The target is a Toprim domain-containing protein from Zophobas morio.

Target sequence: MKFQEIILVEGKGDVERIKQAFPNDEIDFLISHGLGFNEKLLELCRQANESRGLIVFTDPDGPGNKIREKVNEYLNFKCKNAFIDKKKIVDHGKIGVAEAELVDIVEAIKNAVTFEGNNGETIS

Starting binder: MSESERIRVLSIKRARFKGSPQYAVKIYNADTGKERASTLEAYNEDDLADFSEPEREVILEAVRRQ

Predicted complex (target, then binder):
């Protein structure tokens, strides 16, 4: 089955791991791939969000958190966010989507949420 | 308090997450003249490692008020 939303990840390892978690689904990805705050990537994220919806699924670390915030801000916080629970994945300081258990990836994506609060953001 | 007046929280947003909540925070620091922003898992200072100690303090206090 074709997955509705496009998923933003940081690298190819994340893509491969998510595909393992959803082996019967066709999923389209955007990859930041170390580009950081590239304006072309941000515009692709905006287009994806308007056409199909975007799920931001960056690593739960400093660089990943900054990418997540930047994309959300560019989209006025109107995209979904998948999160890995860090309490489950504590290993030598490098924790990412590619290292997560498949069941945790499934839960993160299925329960993806939007940020809400100050600045007039709304929950859909 | 002069530090809290120099560093202001411009926005704070919350996402419900099974387990610890997630926050998106933006601040302005009058000493640097810059806006800084990140997401963080609640109360996790490591997510704010690039921020100065006064900036982290302001952010974490704002998160605690949520």
């Amino acid at each position: 089955m074709k997955f509705q939303e496009i998923i933003l990840v940081e690298g190819k390892g994340d893509v491969e791991r998510i595909k393992q978690a959803f082996p019967n689904d066709e999923i389209d990805f955007l990859i930041s791939h170390g580009l950081g705050f590239n304006e072309k990537l941000l515009e692709l994220c905006r287009q994806a969000n308007e056409s199909r919806g975007l799920i931001v699924f960056t690593d739960p670390d400093g660089p990943g958190n900054k990418i997540r915030e930047k994309v959300n801000e560019y989209l006025n916080f109107k995209c979904k966010n998948a999160f890995i629970d860090k309490k489950k994945i504590v290993d030598h300081g490098k924790i990412g989507v590619a290292e997560a258990e498949l069941v945790d990836i499934v839960e993160a994506i299925k329960n993806a949420v939007t940020f809400e609060g100050n600045n007039g953001e709304t929950i859909s | 308090m002069s530090e809290s007046e120099r560093i202001r929280v411009l926005s704070i947003k919350r996402a419900r997450f099974k387990g610890s909540p997630q926050y998106a925070v933006k601040i302005y620091n009058a000493d640097t003249g810059k806006e800084r922003a990140s997401t963080l898992e609640a109360y996790n200072e490591d997510d704010l490692a690039d921020f100065s100690e006064p900036e982290r303090e302001v952010i974490l206090e704002a998160v605690r008020r949520q």

Every structure and effect described here is computed, and none has been measured.

Should I expect K18N to boost binding? No, no change is predicted. In a binder loop, K18 forms a salt bridge with target E107, whereas the shorter, neutral asparagine only grazes E107 and N111. The charge pair seems dispensable, and the starting binder stays the best design so far.

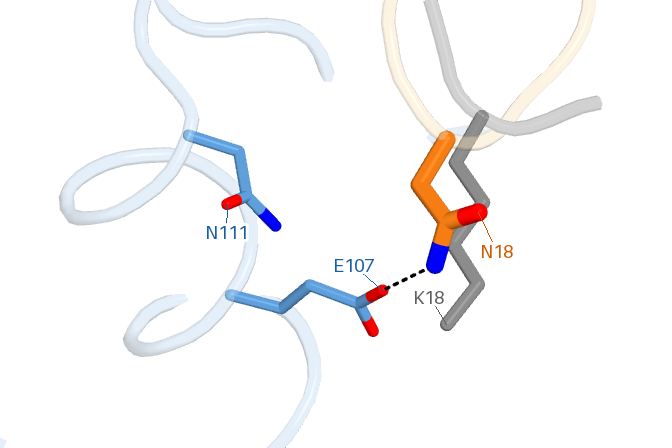
K18N beside target E107 and N111, with the old side chain in gray, the new one in orange and target residues in blue. In every panel, a dashed line is a polar contact in that particular model; the text counts only contacts that most of the models share.

Does K13L/A15V/A37R leave binding unchanged? No, predicted binding drops sharply, and the mutant is dropped. On the binder's first strand, K13 lies against target F77, F115 and E116, and A15 against F83 and F115. On the third strand, A37 touches target E69. The mutant has no reliable placement, so the loss could reflect the missing lysine, crowding where either alanine sat, or both.

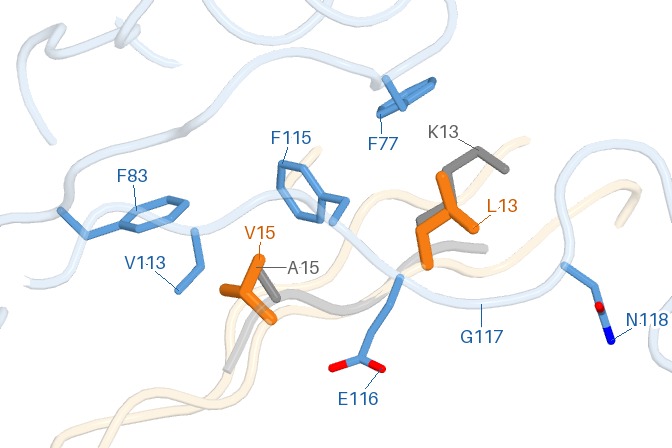
K13L and A15V near target F77, F83, F115 and E116.

How does M1Q/K13R/Y23F affect affinity? It has no discernible effect in the prediction and is not kept. Arginine preserves the long, positive side chain at 13, still resting on target F77, F115 and E116, and adds a hydrogen bond to N119. Neither residue at the binder's N-terminus holds a steady contact, and second-strand position 23 only brushes target F115 with or without its hydroxyl.

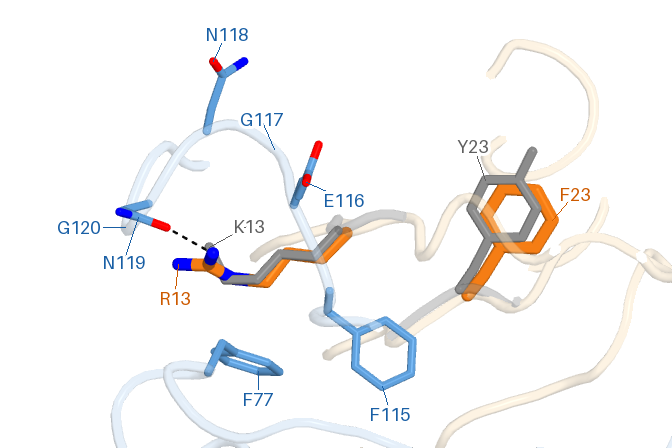
K13R and Y23F with target F77, F115, E116 and N119.

I need a binder at least as good as the best design so far. Does Q22I clear that bar? No, it is predicted to fall short and is set aside. Q22, on the second strand, lies against target F83 and F115. Isoleucine would seem to suit those aromatic rings, but this mutant yields no dependable arrangement of the complex, and the contacts do not explain why.

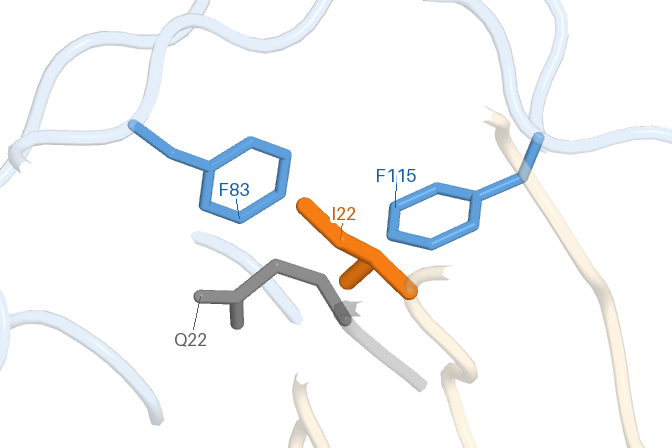
Q22I next to target F83 and F115.

Is A15V/S20W/S38E likely to strengthen binding? No, expect a steep decline, so none of it is kept. A15 sits against target F83 and F115, while S20 on the second strand skims K87 and S38 on the third skims N65, K66 and E69. All the replacements are bulkier, and the mutant cannot be placed with confidence. A15V has now appeared in two large losses, which makes it a suspect without isolating it.

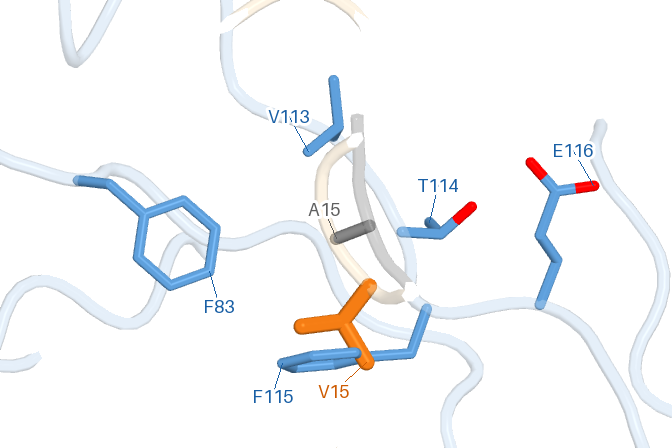
A15V laid onto the earlier design's pose, with target F83, V113 and F115.

Does binding stay the same with S38G? No, modelled binding goes far down, and serine stays. S38 has only glancing contact with target N65, K66 and E69, yet with glycine no convincing complex emerges. Such light contacts hardly explain the loss. Glycine may instead loosen the third strand, whose A37 and T39 both meet the target.

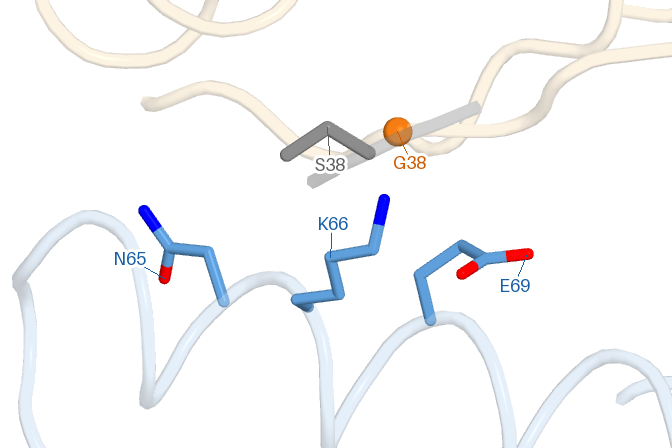
S38G near target N65, K66 and E69.

What does F17H/K18N/A24Y do to affinity? Predicted affinity increases, and this mutant becomes the best design so far. On the first strand, F17 lay against target F83 and D85. Histidine instead nestles among A82, F83, A108, N111 and V113 and hydrogen-bonds to the A108 backbone. N18 now touches target E107 and hydrogen-bonds to N111.

On the second strand, Y24 keeps alanine's contacts with target F77 and F115, reaches E69 and E73, and hydrogen-bonds to E73. A ring tipped with a hydroxyl suits this mixed aromatic and acidic patch, although binder T39 gives up some contacts. K18N alone was neutral, but the gain cannot be assigned to any one substitution.

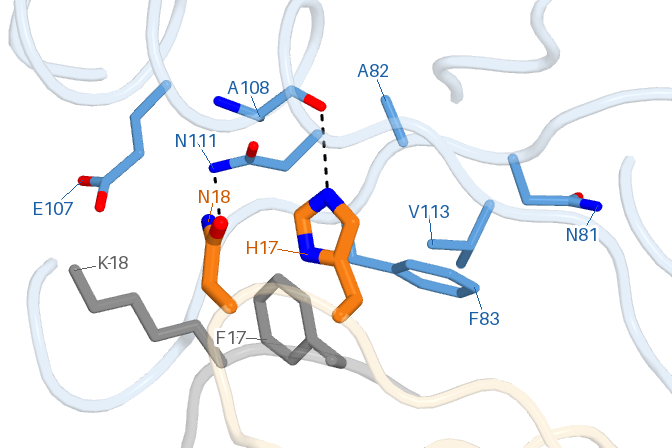
F17H and K18N with target F83, E107, A108, N111 and V113.

Does A37L at least match the best design so far? No, it is expected to bind less well and is not adopted. Leucine extends this third-strand position's reach from target E69 to E73, while binder Y24 loses its contact and hydrogen bond with E73. A greasy side chain probably makes a poor substitute for tyrosine's hydroxyl beside that carboxylate.

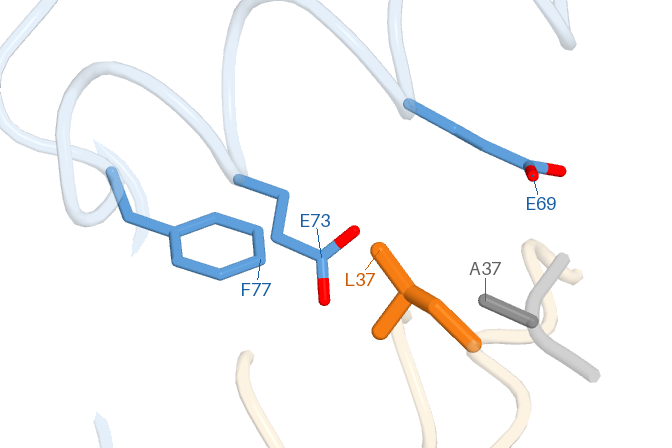
A37L beside target E69, E73 and F77.

Should I expect tighter binding from Q66N? No, the prediction is about the same, and glutamine stays. At the binder's C-terminus, Q66 scarcely reaches target E121. Asparagine hydrogen-bonds to the backbone of E121 and I123 and rests on T122 and I123, and binder I12 gains contacts nearby, though K13 loses its hydrogen bond to target N119. Extra contacts with the target's probably flexible tail seem to be worth little.

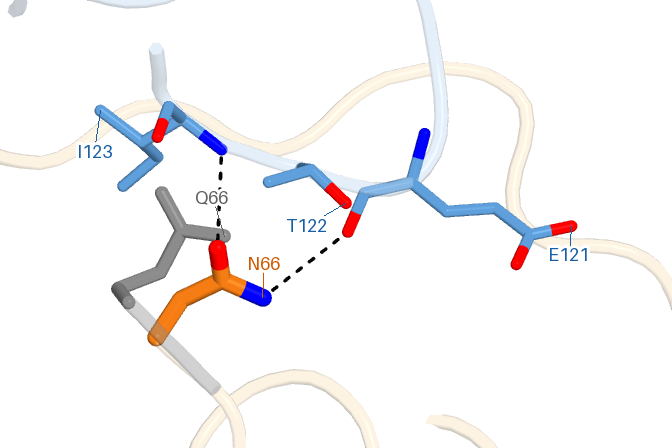
Q66N with target E121, T122 and I123.

Does L10V leave binding as it is? Yes, it is unchanged in the prediction, and the substitution is not kept. L10, on the first strand, makes a backbone hydrogen bond with target G120. Valine loses it and only grazes E121 and T122, suggesting that this end of the strand pairing contributes little.

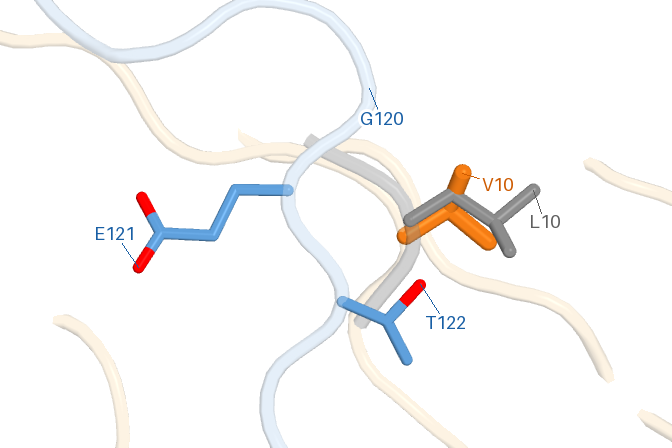
L10V near target G120, E121 and T122.

What is the effect of K13E/R14K/K26R on affinity? Computed affinity decreases greatly, and the mutant is discarded. K13 lies along target F77, F115, E116 and G117 and hydrogen-bonds to G117 and N119. R14 pairs its backbone with target E116, and second-strand K26 forms a salt bridge with E73. No trustworthy complex is found for the mutant. Reversing the charge at 13 near an acidic residue is a plausible cause, since the other substitutions conserve charge, but it is not tested alone.

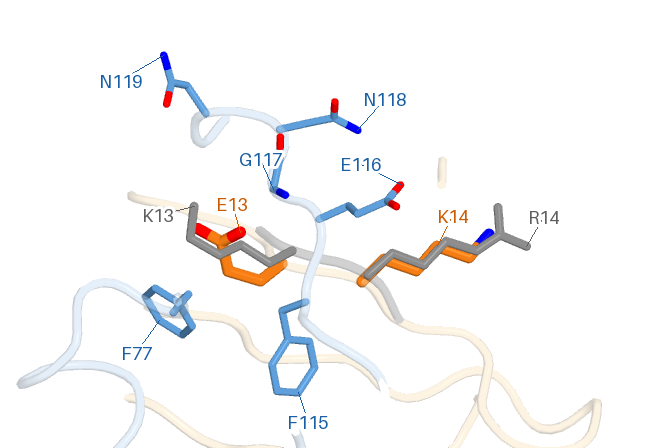
K13E and R14K with target F77, F115, E116, G117 and N119.

I want nothing weaker than the best design so far. Does R14P qualify? No, it falls short in the prediction, so arginine stays. The first-strand backbone hydrogen bond to target E116 survives, but binder K13 loses its hold on target G117, and L10 its hydrogen bond to G120. Proline's rigid ring and missing amide hydrogen may distort the neighboring stretch of strand.

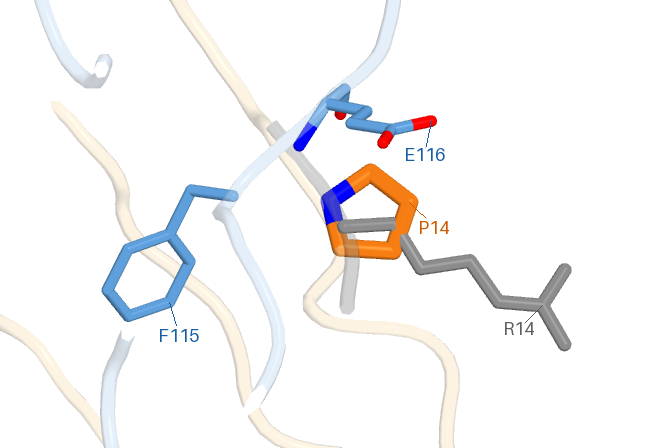
R14P beside target F115 and E116.

Can I expect a boost from L10I? No, expect no change, and leucine stays. Like valine, isoleucine gives up the backbone hydrogen bond to target G120, and it only brushes E121. Both branched replacements appear to be tolerated at this edge of the interface.

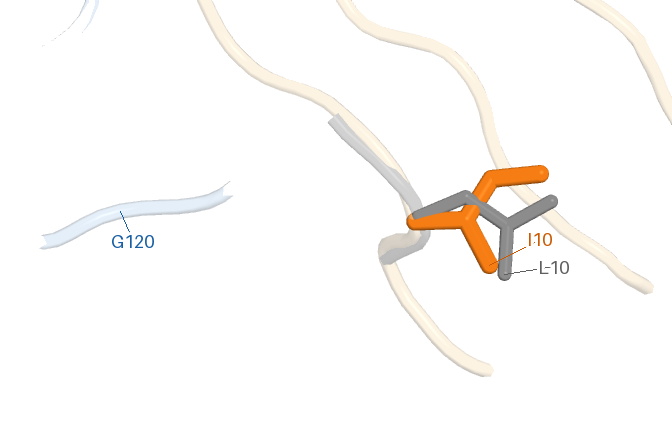
L10I next to target G120.

Is binding unchanged by D47E? Yes, as modelled, so it is not carried forward. This binder loop residue keeps its salt bridge with target K86, and the longer glutamate adds a hydrogen bond to N65, while binder N18 loses its own to target N111. Either acid appears able to serve the lysine.

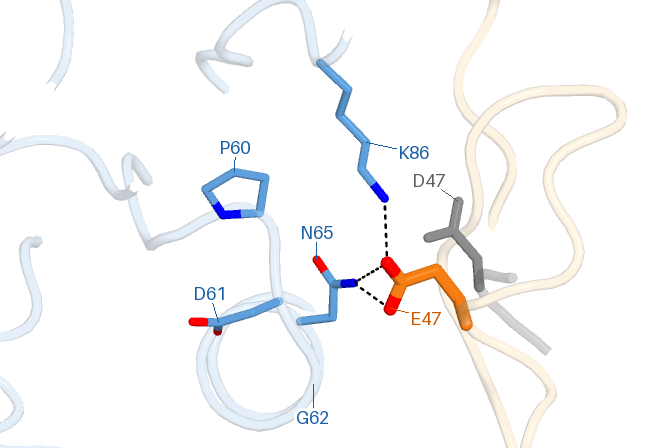
D47E with target N65 and K86.

How does affinity respond to A15Y? Predicted affinity falls steeply, and alanine stays. Its methyl group rests on target F115 from the first strand, and with tyrosine the binder finds no settled position. This single substitution suggests there is little room here, which also fits the losses in both mutants containing A15V.

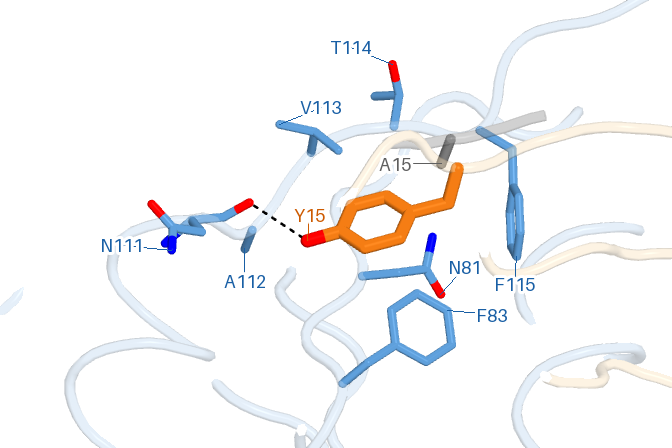
A15Y among target F83, V113 and F115.

Does H17V hold its own against the best design so far? Yes, it is predicted to match it, though it does not replace it. Of histidine's target partners, valine keeps only F83, losing the hydrogen bond to the A108 backbone, and binder N18 loses its bond to N111. Binder A15, T39 and E41 pick up contacts, which may compensate. Histidine's network seems optional, hinting that Y24 mattered in the earlier gain.

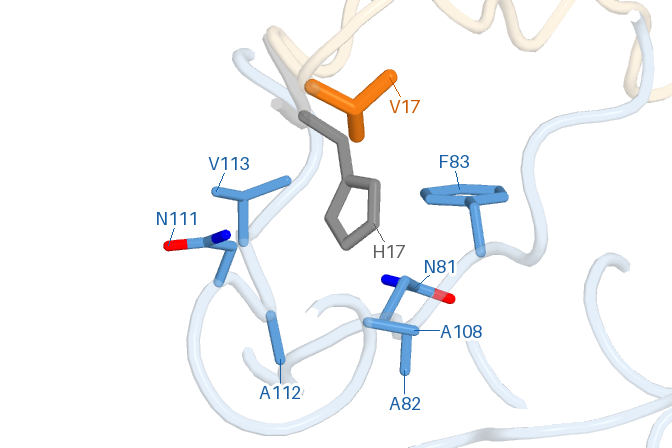
H17V with target F83, A108, N111 and V113.

Should I expect S20R to improve binding? Yes, a boost is predicted, and this becomes the best design so far. S20, on the second strand, has no lasting contact with the target. Arginine is long enough to lie against target D85 and form a salt bridge with it, which probably accounts for the gain. Binder T39 also regains target E69, and D47 a hydrogen bond to N65.

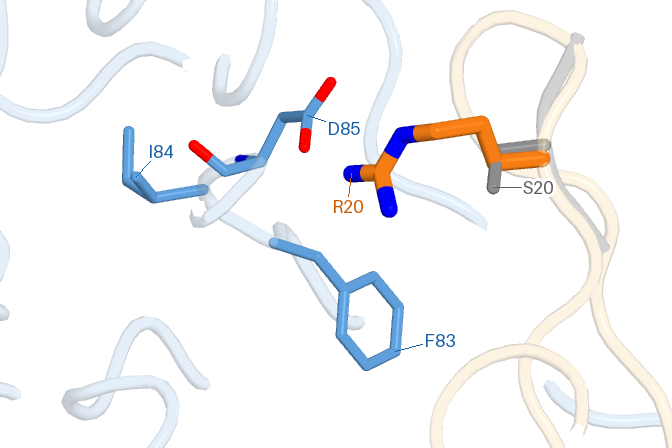
S20R beside target F83, I84 and D85.

Does A15I/Y23E/A62D leave binding where it was? No, expected binding goes far down, and the mutant is dropped. A15 fits against target V113 and F115, whereas Y23 only skims F115 and A62, in the binder's helix, only skims E121. The mutant cannot be reliably positioned. Crowding at 15 would fit every larger residue tried there, but the added acids could also disturb the fold or repel this acidic part of the target.

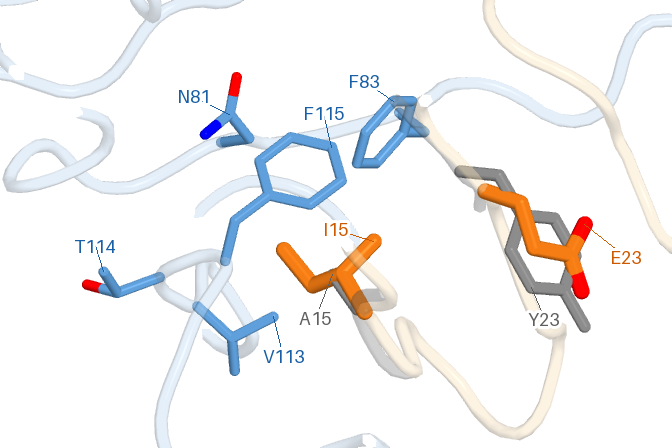
A15I and Y23E near target F83, V113 and F115.

What does Q22I do to affinity in the current design? Predicted affinity increases greatly, and the substitution is kept. Here Q22 touches only target F83, while isoleucine spans F83 and F115, giving both rings a hydrophobic partner. Binder K26 forms a salt bridge with target E73, and binder E41 no longer sits close to the like-charged target D85. The same substitution hurt the starting binder, so its benefit seems to depend on the substitutions adopted since, perhaps because they settle the second strand against the target.

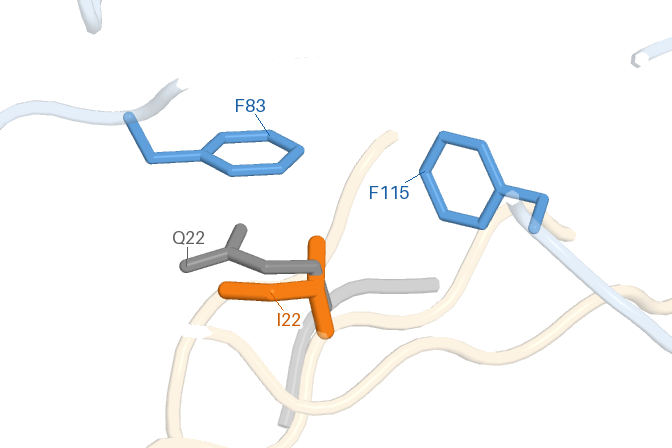
Q22I against target F83 and F115.

The best design overall carries F17H/K18N/S20R/Q22I/A24Y. It is predicted to bind far better than the starting binder, with a confidently modelled interface.

Final binder: MSESERIRVLSIKRARHNGRPIYYVKIYNADTGKERASTLEAYNEDDLADFSEPEREVILEAVRRQ

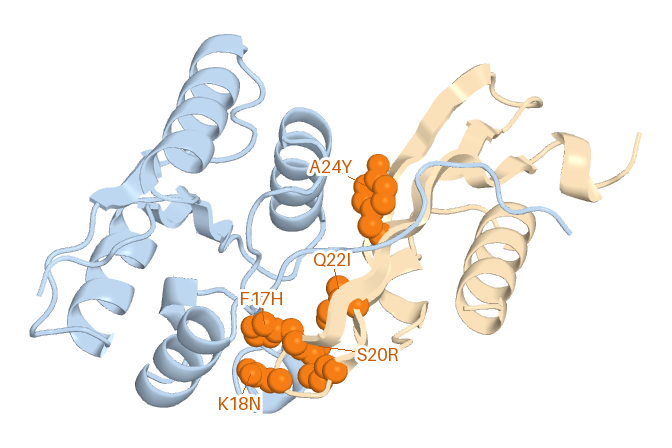
The whole final complex, with the target in pale blue, the binder in pale orange and side chains that differ from the start as orange spheres.

What does this target want from a binder? The predictions favor a sheet that covers target F77, F83 and F115 and pairs its backbone with E116. On the binder, that means a long, positive side chain at 13, a small alanine at 15, tyrosine at 24 reaching target E73, and isoleucine at 22, which helps only in the improved design. Around this core they favor complementary charges: arginine at 20 for target D85, lysine at 26 for E73, and either acid at 47 for K86. Positions 10, 17, 18 and 66 tolerate the alternatives tried.

The predictions disfavor bulk at 15, proline at 14, leucine at 37 and glycine at 38. Losing the positive charge at 13 also looks risky, though that evidence comes only from combined substitutions.